Biochemist: The target is a HalOD1 output domain-containing protein.

Target sequence: MCTQSHAAGDETGYDPTTGTYHATFEPTAPDDSVVVAIVTAVATATNRSVTALEPLYWTVDAESLAVLLASSPTDPIEVAFTYEDCRVTVSSHGTVVVDPSE

Starting minibinder sequence: QSESDPEWIKEALKKFFEKYDIDYTEEEVEEMFNIIIDFFKDGRPGSGGFEELRERLSSMSESALLVLALFISRYGKPAARALRRA

Co-folded model of the target and the binder:
């Protein structure tokens, strides 16, 4: 079990080697878990509350993203975009990586 | 045809709150629905995201506001699309 929690961020971990924030989601069902992972990781990375962020749908169609990631492709898929001045990378393996150095 | 507000948005909001175990009253749902409709019609990129909505919904718990923010991020594209047909 990871013990490097950043005070209150249980779902989002910080990697000091790369300076990035990491979250996980369940990729096998096209539901809202990917949205939760992205938004909460970006909130943590920017030290803002989720309710202070602009809605994700202004940047990416979350429904389409969830369907694509849940399609279970033979090769893993990664989708990358900029949201709240962070570079966000989401994988079909259920990982979200947020790089706030933008 | 001002009554073209999609009923599915209100129903989806209720189901979303139920999924995350947020209690609500019908009055609360109606208030949230009306404010969300205004947001989708008037909101623009860079306008401060959910913070303005939060002020209008000051009677809601922080948990409910969080779930609402997630709902907007998850369903905002199809909801905004549906509303432009009104």

Structural biologist: Nothing here is measured; every structure and outcome is a prediction.

Biochemist: Gain, loss or no change from putting F40S, R44L and S73G into the binder?

Structural biologist: A large predicted loss. In the starting binder, Phe40 rests against target Tyr57, Arg44 grazes target Trp58, and Ser73 on helix 4 hydrogen-bonds to the backbone of target Leu56. The mutant has no reliable pose; losing the aromatic ring and the hydroxyl at 73 may both matter.

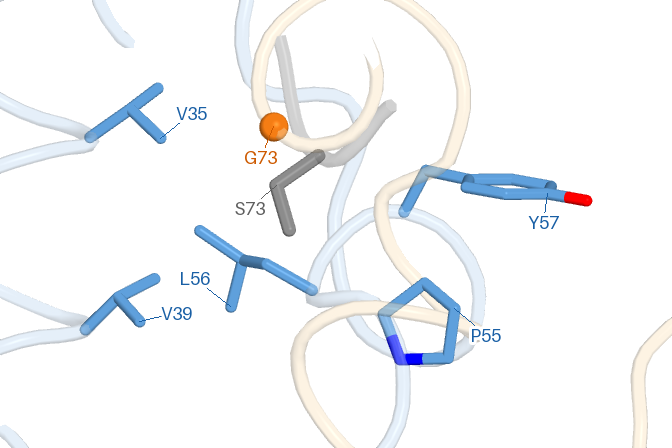
S73G on the earlier design's pose, with the old side chain gray, the new residue orange, and target Pro55, Leu56 and Tyr57 blue. Dashes in these pictures mark polar contacts in a single prediction; the text follows the consensus of the predictions, so the two can differ.

Biochemist: Hypothetically, would F39W, F50S, S73L and K77W make binding worse or better?

Structural biologist: Far worse, by prediction. Originally, binder Phe39 lies against target Pro55, Tyr57 and Trp58, binder Phe50 meets target Thr51, and binder Lys77 reaches target Tyr57 and Asp61. No trustworthy placement emerges, though leucine's side chain cannot make Ser73's hydrogen bond.

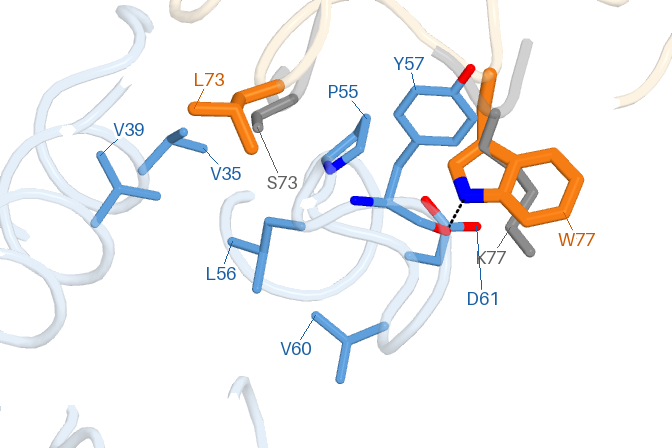
S73L and K77W, with target Leu56, Tyr57 and Asp61.

Biochemist: Is the R44M, G48N, R74K, P78I mutant worse at binding than the running best?

Structural biologist: Yes, predicted worse. Binder Met44 gains contact with target Tyr57 and Trp58, while position 48 stays off the interface. Lysine at 74 keeps target Asp32 and Val35 but trades Glu63 for Asp31, and binder Ile78 takes up that glutamate. Binder Tyr20 and Phe39 lose packing, perhaps outweighing the additions.

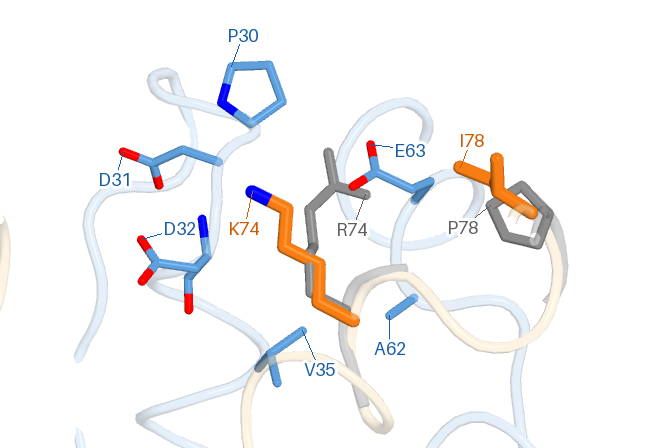
R74K and P78I, with target Asp31, Asp32, Val35 and Glu63.

Biochemist: Do F16Y, L65I, S73K and K77R bring a gain, a loss or neither?

Structural biologist: A large computed loss, with no dependable pose. The changes at binder Phe16, beside target Asp32, and at Leu65 and Lys77 are conservative. A long, charged lysine where serine meets the target backbone is the likelier problem, but that is inference.

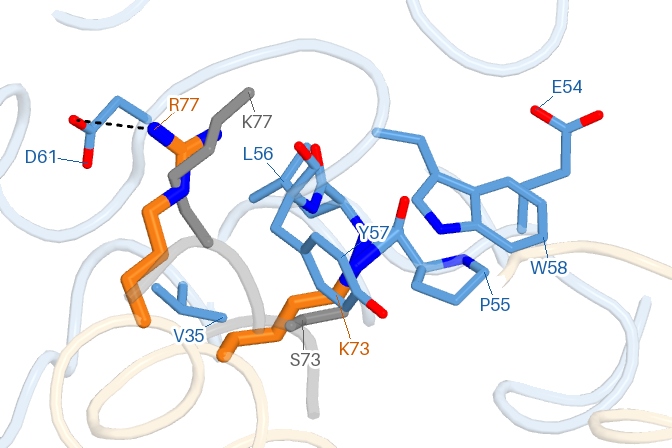
S73K and K77R, with target Leu56, Tyr57 and Asp61.

Biochemist: Would Y20E, F40M and P78L weaken binding or strengthen it?

Structural biologist: Weaken it greatly, the prediction says. The binder gives up Tyr20, which hydrogen-bonds to target Asp32, Phe40's ring against target Tyr57, and Pro78, which skims target Glu63. The mutant cannot be placed convincingly, so the cause stays open.

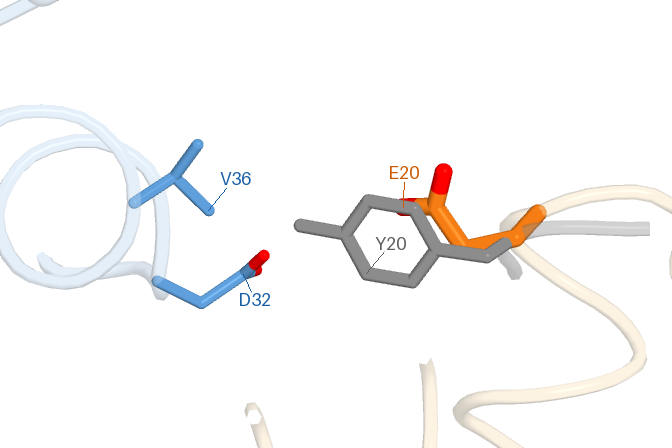
Y20E on the earlier design's pose, with target Asp32 and Val36.

Biochemist: Does the P45H, R54I, K77G mutant bind worse than the running best?

Structural biologist: No, it's predicted better, and all three changes carry forward. Binder His45 loses the loop proline's contact with target Trp58, and binder Ile54 only brushes target Thr51, where arginine also brushed Ser49. Glycine at 77 gives up lysine's packing against target Tyr57 and Asp61. These thinner contacts don't explain the gain.

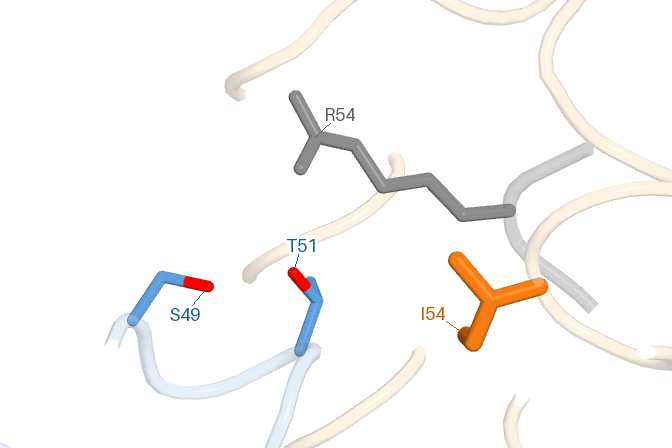
R54I, with target Ser49 and Thr51.

Biochemist: Gain, loss or no change from L66F, L70F, S73A and R74Q, all on helix 4?

Structural biologist: A large predicted loss. Binder Phe66 settles against target Val50, and binder Gln74 hydrogen-bonds to target Ser33. But of the target valines under Leu70, namely Val36, Val39 and Val50, phenylalanine misses Val39. Alanine loses the bond to target Leu56, and binder helix 1 loses interactions with target Asp32.

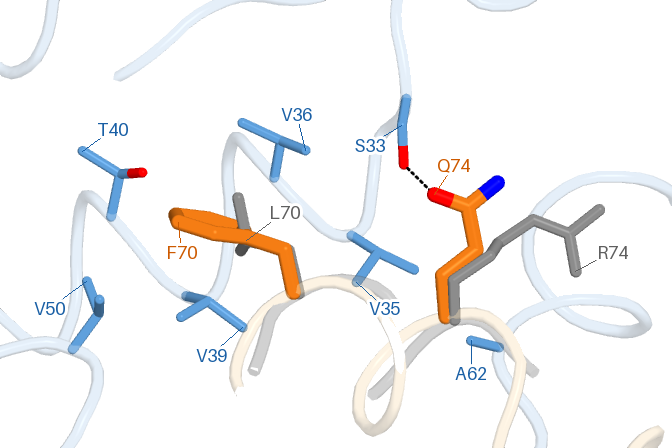
R74Q and L70F, with target Ser33, Val36, Val39 and Val50.

Biochemist: Would Y20R, H45M, L70I and R81Y make this a worse binder or a better one?

Structural biologist: Much worse, as modelled. Binder Arg20 forms a salt bridge with target Asp32, and binder Met45 a backbone hydrogen bond with target Trp58. However, binder Arg81's salt bridge to target Asp61 goes, and isoleucine at 70 keeps only target Val36, suggesting that shape matters there beyond hydrophobicity.

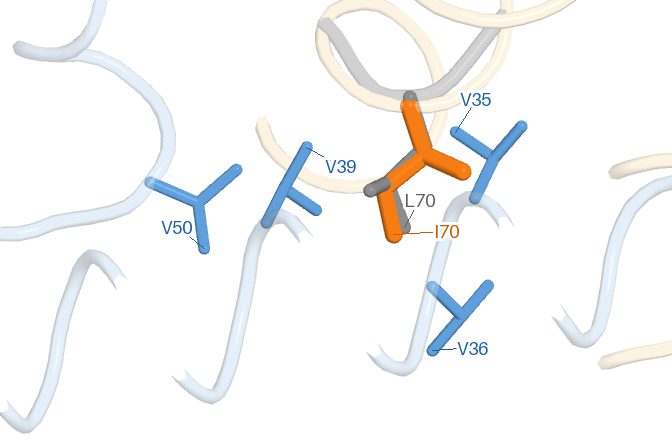
L70I, with target Val35, Val36, Val39 and Val50.

Biochemist: Is the Y20W, F50L, L65Y, L70M mutant weaker than the running best?

Structural biologist: Yes, predicted far weaker, although binder Met70 keeps the valine contacts and position 65 still skims target Thr51. Tryptophan at 20 exchanges the hydrogen bond to target Asp32 for contact with Val36. Binder Phe50 spans target Leu53, Glu54 and Pro55 in the running best, whereas the smaller leucine reaches only Pro55.

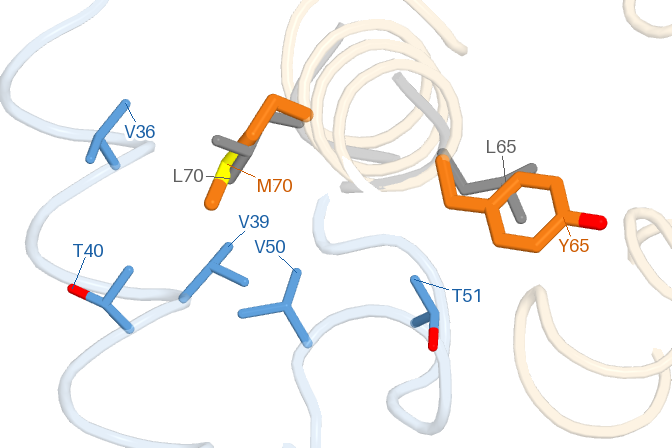
L70M and L65Y, with target Val36, Val39, Val50 and Thr51.

Biochemist: Is it gain, loss or no change for E51K, G77P, A80R and R81K?

Structural biologist: A large computed loss. Binder Pro77 and Arg80 both gain packing against target Tyr57, and position 51 remains out of contact. Lysine at 81 drops the salt bridge to target Asp61, and proline may strain helix 4, but neither change is tested alone.

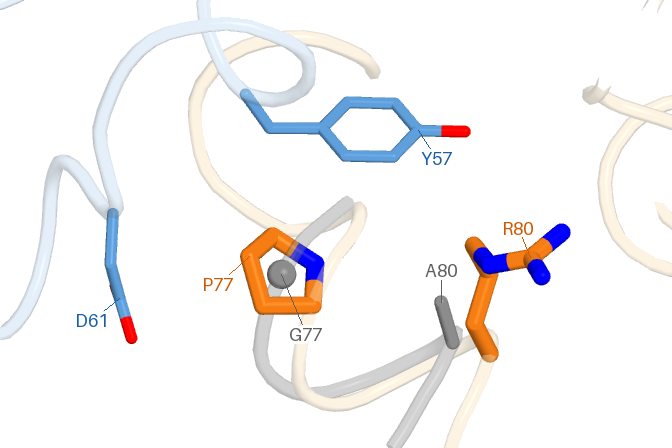
G77P and A80R, with target Tyr57 and Asp61.

Biochemist: Hypothetically, would R44P, F50Y and R74A hurt binding or help it?

Structural biologist: They are expected to hurt. Binder position 44 trades contact with target Trp58 for a backbone hydrogen bond to Tyr57, and binder Tyr50 covers target Pro55 and Trp58. Alanine at 74 keeps only target Val35, and binder Tyr20 also releases target Asp32, leaving that acidic patch less engaged.

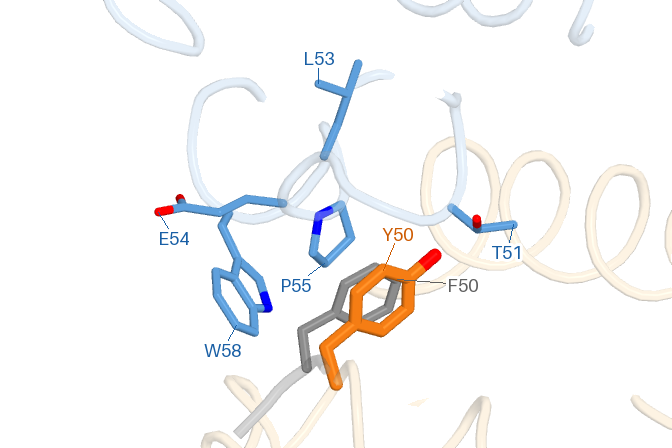
F50Y, with target Leu53, Glu54, Pro55 and Trp58.

Biochemist: Is the E3R, G46D, S47P, F50Y mutant worse than the running best?

Structural biologist: No, predicted binding is better, and it becomes the running best. On helix 3, binder Pro47 leans on target Trp58, where serine had no lasting contact. Tyrosine at 50 keeps target Pro55 and leaves Leu53 and Glu54 for Trp58. Binder Asp46 grazes that tryptophan, binder Phe39 and Arg44 lose their packing against it, and binder Arg3 stays clear of the target. Rings against the broad indole plausibly help, but F50Y also appears in the previous mutant, so it cannot take sole credit.

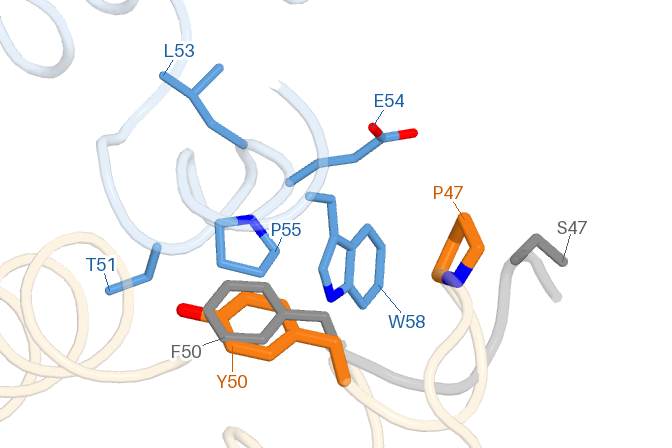
F50Y and S47P, with target Pro55 and Trp58.

Biochemist: Gain, loss or no change from L65H, L70T and I72Y?

Structural biologist: A large predicted loss. Binder His65 sits more firmly on target Thr51, and tyrosine at 72 adds target Pro55 to Tyr57, though binder Phe40 loses that tyrosine. Threonine at 70 retains only target Val36, and is probably too short and polar for the valine patch.

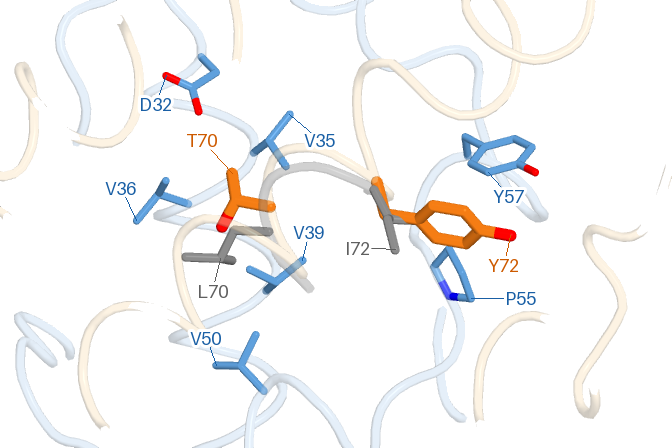
L70T and I72Y, with target Val36, Val39, Val50, Pro55 and Tyr57.

Biochemist: Would F40V, I72Y, R74Y and G76W make binding worse or better?

Structural biologist: Far worse in the prediction, with no credible pose. Binder Phe40, Ile72 and, faintly, Gly76 all touch target Tyr57, so resizing them together may spoil that fit. Tyrosine at 74 also removes a positive charge beside target Asp32.

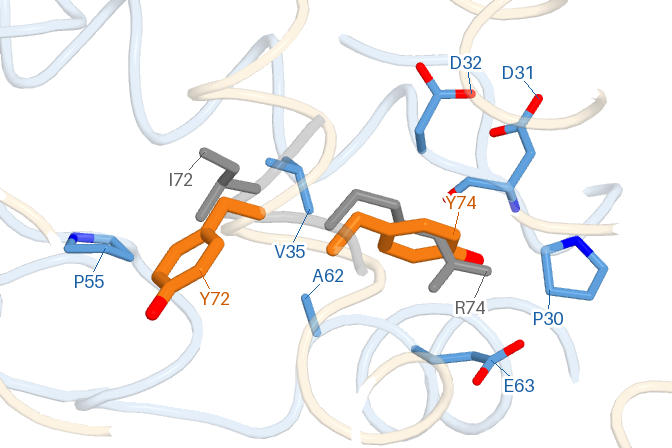
R74Y and I72Y, with target Asp32, Val35 and Pro55.

Biochemist: Does the Y20E, H45Q, L66Q mutant fall below the running best?

Structural biologist: No, their predicted binding is comparable, and the running best stays. Binder Glu20 loses the hydrogen bond to target Asp32, while binder Gln45 gains one to target Tyr57. Position 66 still only brushes target Val50 and Thr51. Either the effects offset or Tyr20's bond is dispensable.

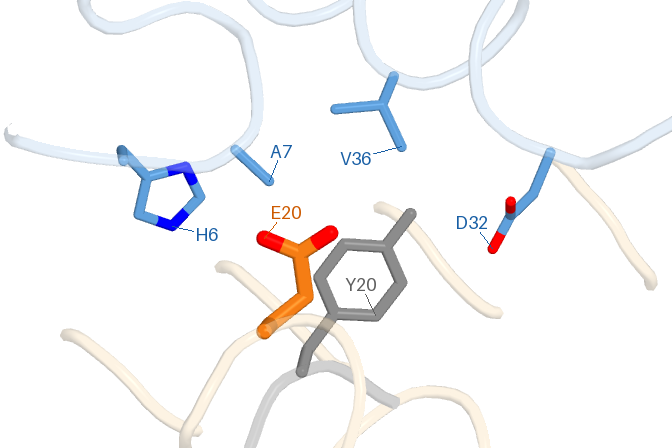
Y20E, with target Asp32 and Val36.

Biochemist: Do F40Y, L65N, A69P and I72A give a gain, a loss or neither?

Structural biologist: A large modelled loss. Binder Tyr40 hydrogen-bonds to target Tyr57, but alanine at 72 hardly reaches that ring, and position 65 stays peripheral. Proline at 69 adds target Val50 to Thr51, while binder Leu70 loses that valine, possibly because proline distorts helix 4.

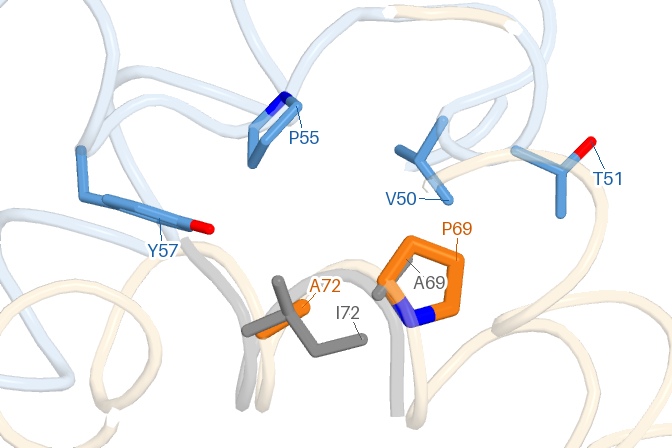
A69P and I72A, with target Val50, Thr51, Pro55 and Tyr57.

Biochemist: Would F16Y, K19H, F39S and H45Y weaken binding or improve it?

Structural biologist: Weaken it sharply, by prediction. Target Asp32 loses its salt bridge from binder Lys19, its hydrogen bond from binder Tyr20 and most contact with position 16. Histidine, shorter and mostly neutral, is probably a poor substitute for lysine. Binder position 39 loses a faint contact, and 45 stays marginal.

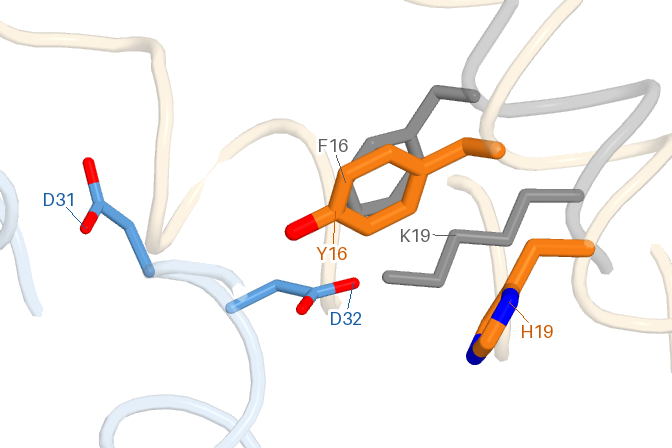
K19H and F16Y, with target Asp31 and Asp32.

Biochemist: Is the Y20K, F40M, G76M mutant worse at binding than the running best?

Structural biologist: Yes, predicted far worse. Binder Met76 reaches target Tyr57, but methionine at 40 loses it, suggesting that a ring suits that position. Lysine at 20 leaves target Asp32 for Val36 despite its charge, and binder Lys19's salt bridge disappears too.

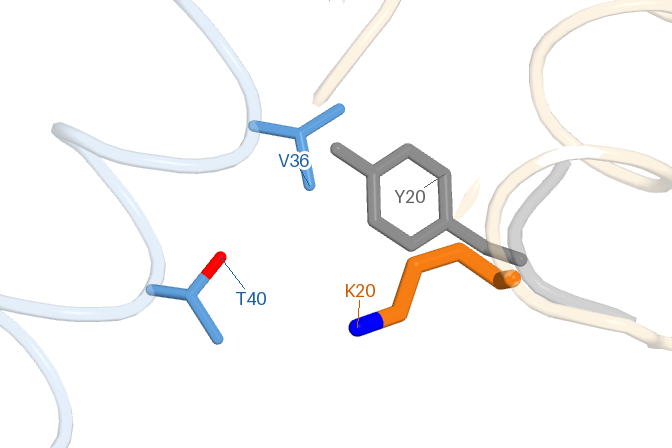
Y20K, with the old binder laid onto the new pose beside target Val36 and Thr40.

Biochemist: Gain, loss or no change from L70W, S73F and G76M?

Structural biologist: A large predicted loss, and the placement is uncertain. All three enlarge helix 4 residues, which face the target's valine patch, Leu56 and Tyr57 respectively. Crowding is plausible, and Ser73's hydroxyl is gone again.

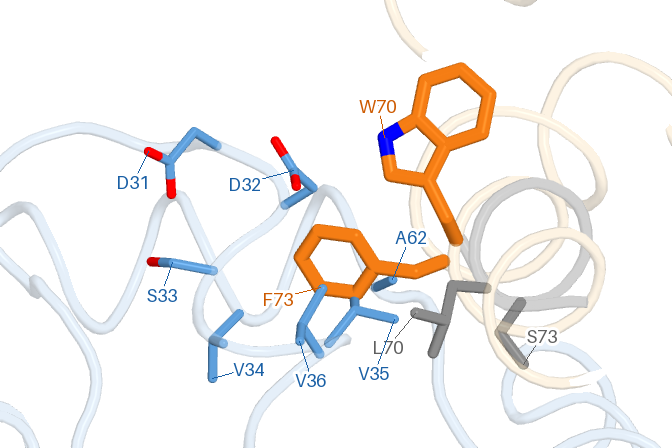
S73F and L70W on the earlier design's pose, with target Asp32, Val35 and Val36.

Biochemist: Which design is best overall?

Structural biologist: The one combining P45H, R54I and K77G with E3R, G46D, S47P and F50Y. It is predicted to bind far better than the start, with a confidently modelled interface.

Final sequence: QSRSDPEWIKEALKKFFEKYDIDYTEEEVEEMFNIIIDFFKDGRHDPGGYEELIERLSSMSESALLVLALFISRYGGPAARALRRA

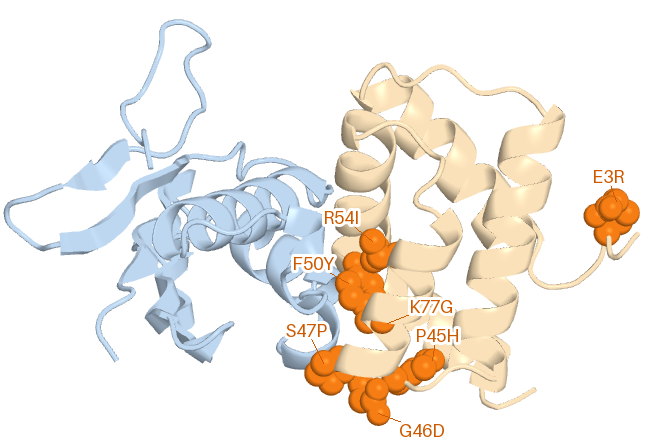
The final complex, with the target pale blue, the binder pale orange and side chains that differ from the start as orange spheres.

Biochemist: What does this target want from a binder?

Structural biologist: The changes come in groups, so individual roles are inferred. On binder helix 4, the predictions favor leucine at 70 across target Val36, Val39 and Val50, and a small hydrogen-bonding serine at 73 against the backbone of target Leu56. Around them, they favor alanine at 69 on target Thr51 and a long, positive arginine at 74 along target Asp32 and Val35.

The target's aromatic residues appear to want hydrophobic partners: binder Phe40 and Ile72 for Tyr57, and the rings of binder Pro47 and Tyr50 for Trp58. Target Asp32 pairs with binder Lys19, flanked by Phe16 and the apparently more replaceable Tyr20.

The predictions disfavor mutants that replace binder Leu70, Ser73 or Phe40, or put proline at 69 or 77, even when new contacts appear elsewhere.